The target is a toxin from Bifidobacterium.

Target sequence: MRFENEDDEPIILPSALKHGVSESDILHAWRESRGPVDINYDRDPPTYMYVGPGVSGAVWYEIGTASRAGYDVELIVHAMKARKSYLRKEGLR

Starting antibody Fv, with its heavy chain (HC) and light chain (LC) each numbered sequentially: VH: EVQLVQSGAEVKKPGESLKISCKGSGYTFTNYHIGWVRQMPGKGLEWMGIIDPSDSGTRYSPSFQGQVTISADKSITTAYLQWSSLKASDTAMYYCARDRDYIGFDYWGQGTLVTVSS VL: DIVMTQTPLSSPVTLGQPASISCRSSQSLLLKDGINLLSWLQQRPGQPPRLLIYDASNRFSGVPDRFSGSGAGTDFTLKISRVEAEDVGVYYCMQSRQLPHTFGGGTKVEIK

In silico complex, binder last:
């Protein structure tokens, strides 16, 4: 569980919304996420990839996070239905 | 160094198709989005839409939805803006720009002037 | 859509004097922990735009320190402490808080 109260909620950036995943599904998937399953060090800052279930539990999402200098909350920069390869890394089929 | 190099100026007639390009270099192309911005002669900037080259996920401004197609070919690190049937009102400068998730547009192409006249 | 309103439309400035440009958004650009998703762009005559300021107040790499950004929420300011000849051009604010991203109408800075 990544956070437990609203003061620690991540910030969802517009880039995370381009695939049409609802903010409620994004927040639930991040809160219940597993990982990181992948780290893209070629980005500045690096992007950390996680997988987690949506609100219903039926659909799993991949959630990409980053940080910013001077801020101590997670920035969600990517969200979409999880890749099968990421689900396999966490034993989820 | 990060560069976005756009295709050259175009002179077209109404009804013709056009596809202009934006080639990225100096960074991992699939790690950033590419946005397209219109600037009509003597006017300000208008956001047209954005693409994630890693999966071709695309969002359009409502003003441009159905008017243009944004696409990318990640194998040649190139994004595209395309019209199936140009109008005289499409006469403008078109910019591509790299979209960083928390900065917005950090690097810009040099622009492609499109002139559509009867 | 978030509407961005810039004032003034034109700012003629004596060389070496300060310039100040205002941008107001129709909705708050503020995220938690003080992040404001507002950027400032400079477009010199005949050139593409370039990024000056991001997150309302952070100078982008290579931008001179005579440029500074301030403000929060819905009211933002770009200042040039001492205008130089190379600062002539049009300045735009842009919000990246939500899609579609939107620009202010621009402010022309010119030497009088």
């Amino acid at each position: 569980m990544r956070f437990e109260n609203e003061d620690d909620e991540p910030i969802i950036l517009p880039s995370a919304l381009k695939h049409g995943v609802s903010e409620s599904d994004i927040l639930h998937a991040w809160r219940e996420s597993r990982g990181p399953v992948d780290i893209n060090y070629d980005r500045d800052p690096p992007t950390y990839m996680y997988v987690g279930p949506g609100v219903s539990g039926a659909v799993w999402y991949e959630i990409g996070t980053a940080s910013r200098a001077g801020y101590d909350v997670e920035l969600i920069v990517h969200a979409m239905k999880a890749r099968k390869s990421y689900l396999r890394k966490e034993g989820l089929r | 160094e990060v560069q976005l190099v756009q295709s050259g100026a175009e002179v077209k007639k109404p009804g013709e198709s056009l596809k202009i390009s934006c080639k990225g270099s100096g960074y991992t192309f699939t790690n950033y989005h590419i946005g397209w911005v219109r600037q009509m002669p003597g006017k300000g900037l208008e956001w047209m839409g954005i693409i994630d080259p890693s999966d071709s996920g695309t969002r359009y401004s409502p003003s441009f939805q159905g008017q243009v197609t944004i696409s990318a070919d990640k194998s040649i690190t190139t994004a595209y803006l395309q019209w199936s049937s140009l109008k005289a009102s499409d006469t403008a400068m078109y910019y591509c720009a790299r979209d960083r998730d928390y900065i917005g547009f950090d690097y810009w192409g040099q622009g492609t002037l499109v002139t559509v006249s009867s | 859509d978030i509407v961005m309103t810039q004032t003034p439309l034109s700012s003629p400035v004596t060389l070496g004097q300060p310039a100040s440009i205002s941008c107001r958004s129709s909705q708050s650009l503020l995220l938690k922990d003080g992040i404001n998703l507002l950027s400032w762009l400079q477009q010199r005559p005949g050139q593409p735009p370039r990024l000056l300021i991001y997150d309302a107040s952070n100078r982008f790499s290579g931008v001179p320190d005579r440029f500074s950004g301030s403000g929060a929420g819905t009211d933002f300011t770009l200042k040039i402490s001492r205008v130089e000849a190379e600062d002539v051009g049009v300045y735009y604010c842009m919000q990246s808080r939500q899609l579609p991203h939107t620009f202010g109408g621009g402010t022309k800075v010119e030497i009088k």

Every structure and every effect on binding described here comes from a computational prediction, and none has been measured.

Step 1 is HC N31F+I103M. HC N31 hydrogen-bonds to the target's N40 and D42, and meets R43 through both packing and a backbone hydrogen bond. HC I103 only grazes the target's R68. In the prediction, the pair appears detrimental to binding, so the starting design stays as the reference, the best design so far. No reliable pose emerges. Phenylalanine cannot make asparagine's side-chain hydrogen bonds, which may be part of the cost.

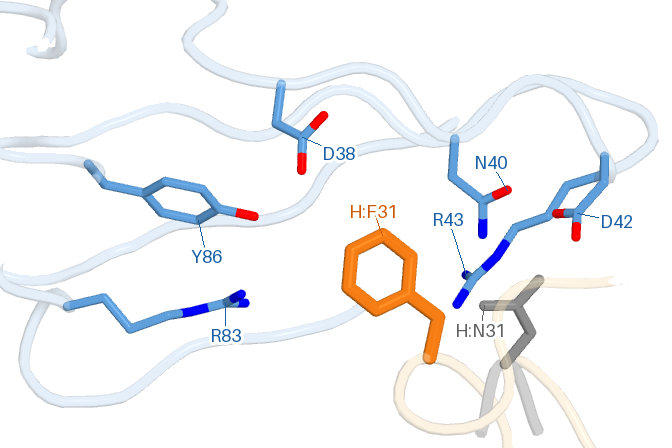
HC N31F near target N40, D42 and R43, with the old side chain in gray, the new one in orange and target residues in blue. These views use one predicted model apiece and draw its polar contacts as dashes; the text goes by what most predictions agree on, which may be fewer bonds.

Step 2 is HC N31R+D101G. HC N31 faces the target's N40, D42 and R43, while HC D101 forms a salt bridge with R43, hydrogen-bonds to S15 and rests against V77. The variant gives a predicted affinity loss, and its placement is uncertain. Plausibly, removing an acid and adding a base both work against the positive charge of target R43.

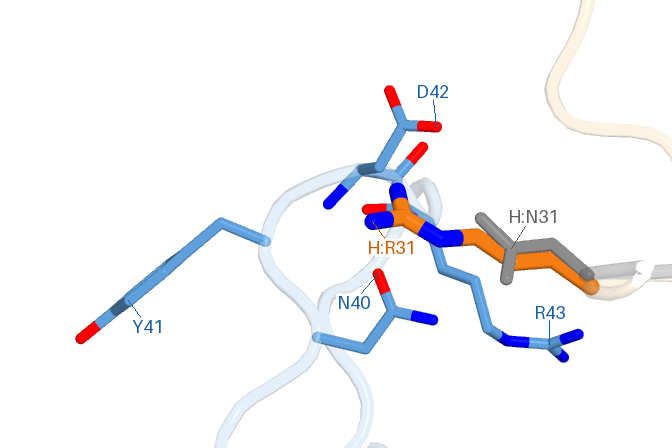
HC N31R, overlaid on the reference pose, beside target N40, D42 and R43.

Step 3 is HC T28H + LC L31T. The original threonine hydrogen-bonds to target D42, and the leucine lies against target I11 and L13. This variant of the binder is predicted to lose affinity. Its new contacts cannot be assigned with confidence, but a small, polar threonine would probably cover that hydrophobic patch less well than leucine.

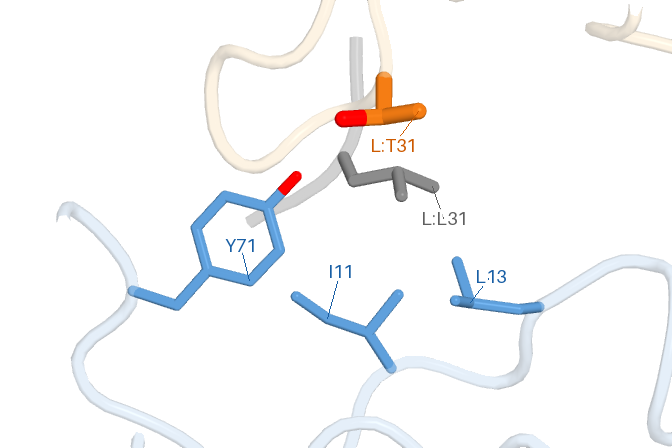
LC L31T with target I11, L13 and Y71.

Step 4 is HC G57V+Y102D. HC G57 scarcely reaches target H19. HC Y102 sits against target P45 and R68, hydrogen-bonds to the backbone of D44 and uses its own backbone to bond to R68. The pair appears beneficial to predicted binding and becomes the reference. HC D102 now forms a salt bridge with target R68, while HC V57 brushes K18 and H19. The new charge pair is the likelier source of the gain, though neither replacement is tested alone.

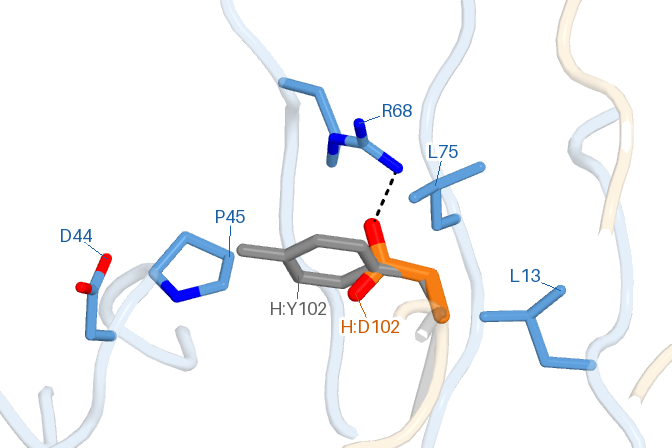
HC Y102D with target D44, P45 and R68.

Step 5 is HC Y32H + LC I35T. In the new reference, HC Y32 hydrogen-bonds to the backbone of target D44, and LC I35 leans on target Y71. The result is a predicted loss of affinity. HC H32 merely skims target R43. LC T35 leaves Y71 to hydrogen-bond with target R68, whose salt bridge to LC D55 passes to LC D33. The new polar contacts seem not to repay the lost hydrogen bond and ring packing.

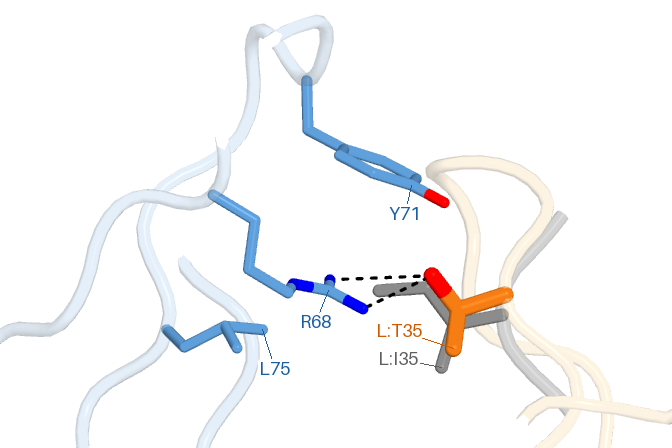
LC I35T with target R68, Y71 and L75.

Step 6 is HC D55N + LC S96I. HC D55 hydrogen-bonds to target H19, and LC S96 lies at the edge of target P14. The variant is predicted to lose a great deal of affinity, and no dependable pose is found. A neutral amide may be a poorer partner for the histidine, or isoleucine may be too bulky for the serine's space.

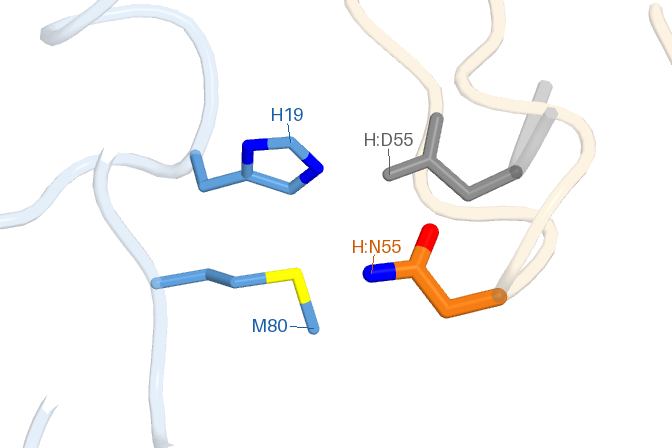
HC D55N with target H19 and M80.

Step 7 is HC D52E+D101Q + LC D55Y. HC D52 has only marginal contact with target H19, HC D101 engages S15, R43 and V77, and LC D55 pairs with R68. The set appears detrimental to modelled binding. HC E52 reaches a salt bridge with target K18, but HC Q101 only packs against S15 and V77, and LC Y55 against R68 and Y71. This suggests that charge pairing with the target's arginines is worth more than what replaces it.

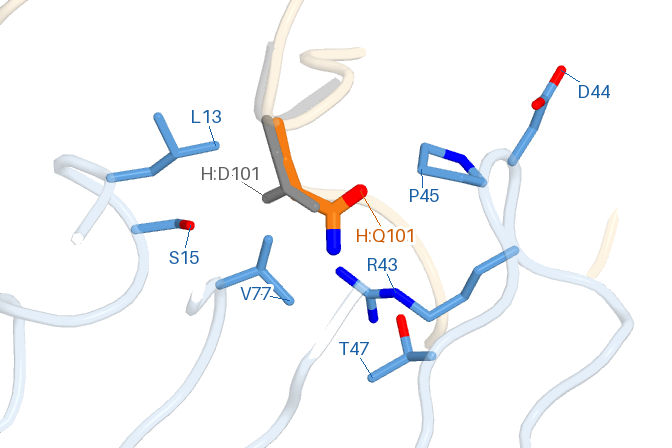
HC D101Q with target S15, R43 and V77.

Step 8 is HC N31T+R100H + LC K32I. HC N31 bonds to target N40 and R43, and HC R100 holds D44 by both its charge and its backbone. LC K32 hydrogen-bonds to the backbone of target E9 and lies along I11. The variant shows a large predicted affinity loss, with no trustworthy pose. The new side chains probably cannot reproduce these polar contacts, although their separate effects are unknown.

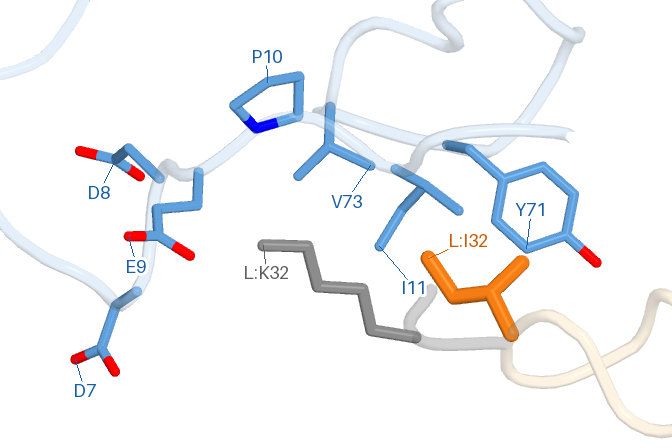
LC K32I with target E9, P10 and I11.

Step 9 is HC D55H+D101W + LC D55K. These aspartates partner the target's H19, R43 and R68, respectively. The binder is predicted to lose affinity heavily and cannot be placed with confidence. A likely reason is that acids facing basic residues are removed, while the lysine would also bring a positive charge up to target R68.

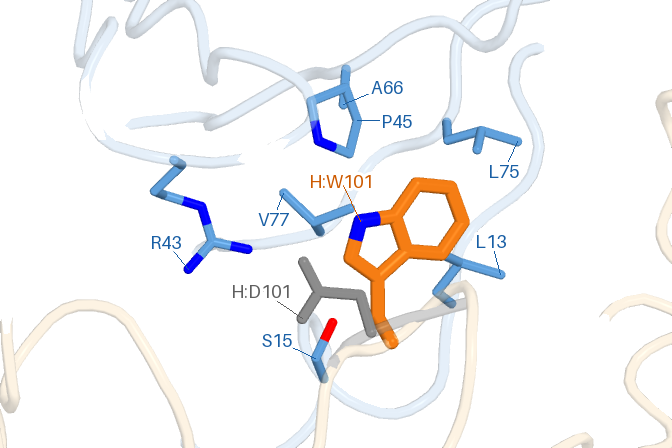
HC D101W, overlaid on the reference pose, among target S15, R43 and V77.

Step 10 is HC H33Y+D101W. HC H33 touches and hydrogen-bonds to target K18, and HC D101 sits among target S15, R43 and V77. The pair appears strongly detrimental to predicted binding, and the pose is again unresolved. Tryptophan at HC 101 is the common suspect in this step and the previous one, being large and unable to form a salt bridge, but other replacements accompany it each time.

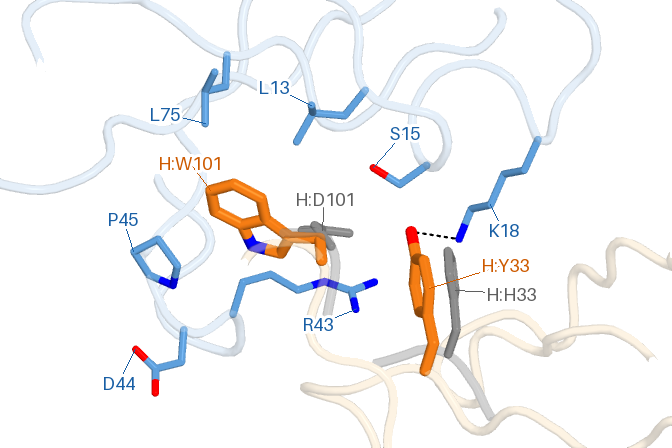
HC H33Y+D101W with target S15, K18 and R43.

Step 11 is LC L31H+D55G. LC L31 rests on target I11, and LC D55 forms its salt bridge with target R68. The variant brings a predicted drop in affinity. LC H31 keeps the I11 contact, whereas LC G55 only grazes target Y71. Target R68 loses an acidic partner and now lies near the like-charged HC R100, which may explain the result.

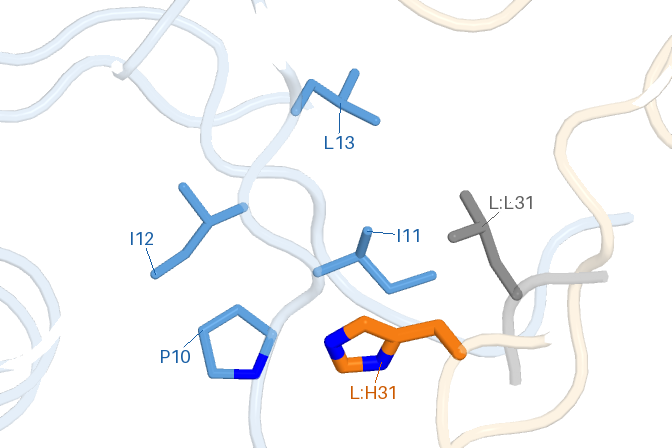
LC L31H with target I11 and L13.

Step 12 is HC D52T+V57Q+D102E + LC L31F. HC D52 lightly contacts target H19, as HC V57 does K18 and H19. HC D102 pairs with target R68, and LC L31 covers I11. This variant is predicted to lose much of its affinity, and it yields no reliable complex. Glutamate preserves the charge at HC 102, but with so many simultaneous changes the cause remains open.

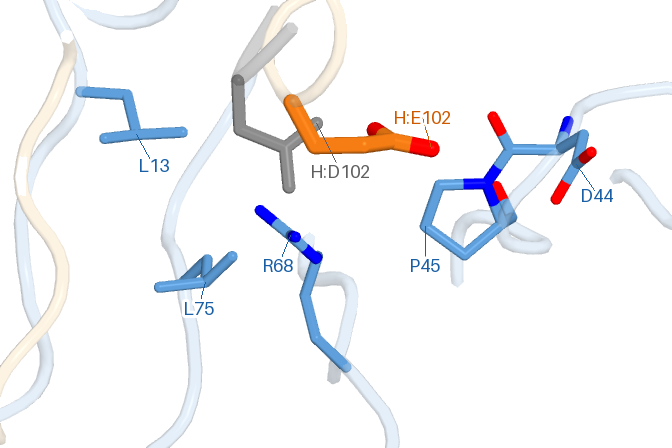
HC D102E, overlaid on the reference pose, near target P45, R68 and L75.

Step 13 is HC H33W+V57L + LC I35L. HC H33 bonds to target K18, HC V57 just reaches K18 and H19, and LC I35 contacts Y71. The combination appears beneficial to computed binding and is carried forward as the reference. HC W33 gives up the hydrogen bond but stays against target K18, and HC L57 packs against K18 and H19. LC L35 spans target I11 and Y71, while the backbone of LC G34 gains a hydrogen bond to Y71. Fuller packing from both chains is a plausible explanation.

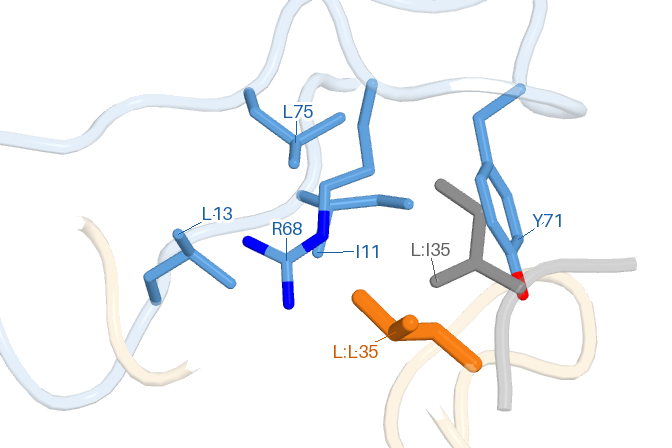
LC I35L with target I11, L13 and Y71.

Step 14 is HC L57Q+D99V+I103G. HC L57 covers target K18 and H19, while HC D99 and I103 make glancing contact with K18 and R68, respectively. The outcome is a predicted affinity loss. HC Q57 retains target H19 and bonds to the backbone of K18, while HC V99 and G103 hardly touch the target. Their neighbours rearrange: HC R100 loses its bond to target D44 and approaches R68, and the backbone of HC D101 switches from R68 to S15. Residues with little direct contact may therefore help to shape this loop, CDR-H3.

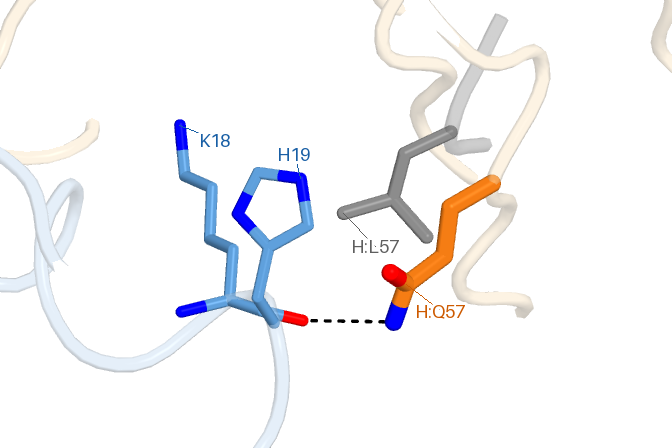
HC L57Q with target K18 and H19.

Step 15 is HC L57V+R100P + LC L35I+S96T. HC L57 contacts target K18 and H19, and HC R100 lies against D44 and bonds to its backbone. LC L35 spans target I11 and Y71, and LC S96 skims P14. The variant is predicted to gain affinity and becomes the reference. HC V57 keeps target H19, LC I35 and T96 retain their predecessors' contacts, and HC P100 has no lasting contact. Elsewhere, HC Y32 settles against target R43, HC W33 reaches H19, and HC D52 hydrogen-bonds to H19. Proline may stiffen CDR-H3 while removing a positive charge near the target's arginines, but its share of the gain is not isolated.

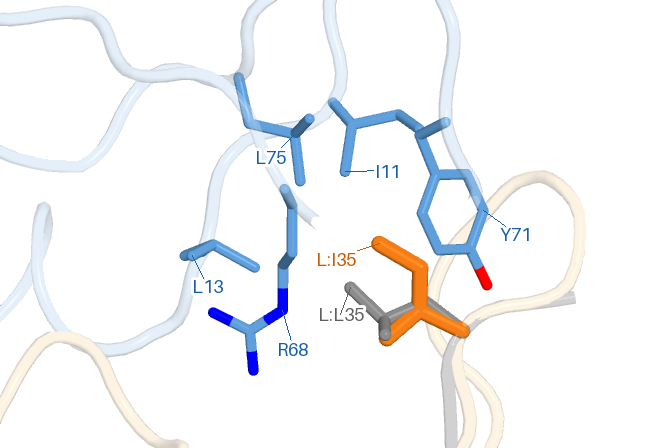
LC L35I with target I11, L13 and Y71.

Step 16 is HC N31H+V57L + LC H101L. HC N31 bonds to target N40 and R43, HC V57 rests on H19, and LC H101 has no persistent partner. The set appears inconsequential for predicted binding, so the reference stands. HC H31 packs against target N40 and R43, keeps the backbone bond and adds a hydrogen bond to D42. HC L57 still meets target H19, and LC L101 remains unengaged. Histidine thus seems a workable substitute at HC 31.

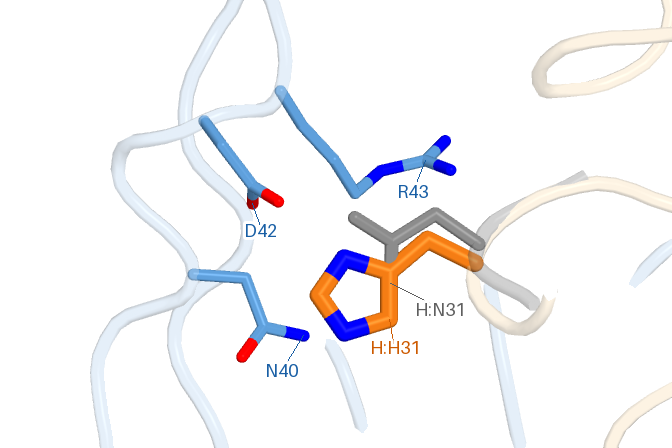
HC N31H with target N40, D42 and R43.

Step 17 is HC D101R + LC I35V. HC D101 pairs with target R43, touches V77 and bonds through its backbone to R68, while LC I35 bridges I11 and Y71. The variant gives a predicted affinity loss. HC R101 finds hydrogen bonds to target T47 and the backbone of P45, but puts a positive charge beside R43. The shorter LC V35 holds target Y71 and lets go of I11. Repulsion and reduced packing could both contribute.

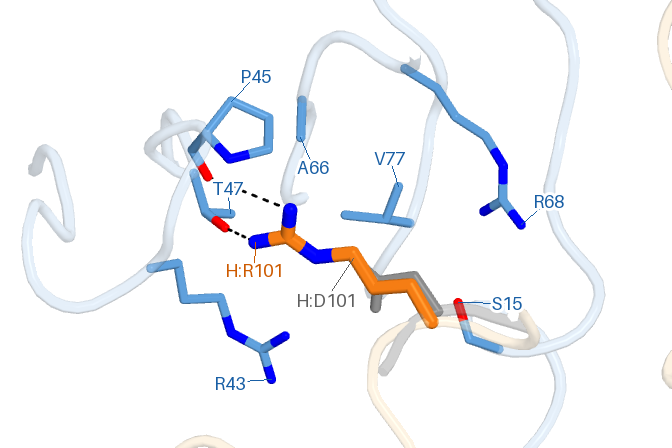
HC D101R with target R43, P45, T47 and V77.

The best design overall is that of step 15, which has a confidently modelled interface and far better predicted binding than the start. It differs from the start by HC H33W+G57V+R100P+Y102D + LC S96T.

Final sequence: VH: EVQLVQSGAEVKKPGESLKISCKGSGYTFTNYWIGWVRQMPGKGLEWMGIIDPSDSVTRYSPSFQGQVTISADKSITTAYLQWSSLKASDTAMYYCARDPDDIGFDYWGQGTLVTVSS VL: DIVMTQTPLSSPVTLGQPASISCRSSQSLLLKDGINLLSWLQQRPGQPPRLLIYDASNRFSGVPDRFSGSGAGTDFTLKISRVEAEDVGVYYCMQTRQLPHTFGGGTKVEIK

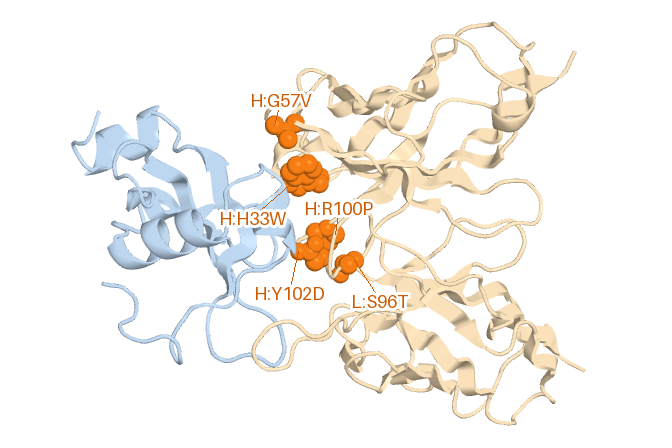
The whole final complex, with the target in pale blue, the binder in pale orange and side chains that differ from the start as orange spheres.

Because the replacements always come in groups, preferences at single positions are inferences. Above all, the predictions favor aspartates facing this target's basic surface: HC D101 against R43 and LC D55 against R68. Every variant that replaces either fares worse. They also favor aspartate at HC 102, although in the final model it engages target P14 and S15 and holds R68 only through its backbone.

Around target K18 and H19, the favored arrangement combines packing from HC W33 and a valine or leucine at HC 57 with the acids HC D52, D55 and D99. Near target N40, D42, R43 and D44, it uses hydrogen-bonding side chains: HC T28, HC Y32 and asparagine or histidine at HC 31. Proline is accommodated at HC 100. The hydrophobic patch of target I11, L13 and Y71 is best served by leucine at LC 31 and isoleucine or leucine at LC 35, with LC K32 bonding to the backbone of target E9 nearby.

The predictions argue against neutralizing or reversing the charge at HC 55, HC 101 or LC 55, against tryptophan at HC 101, and against smaller or more polar side chains over the hydrophobic patch.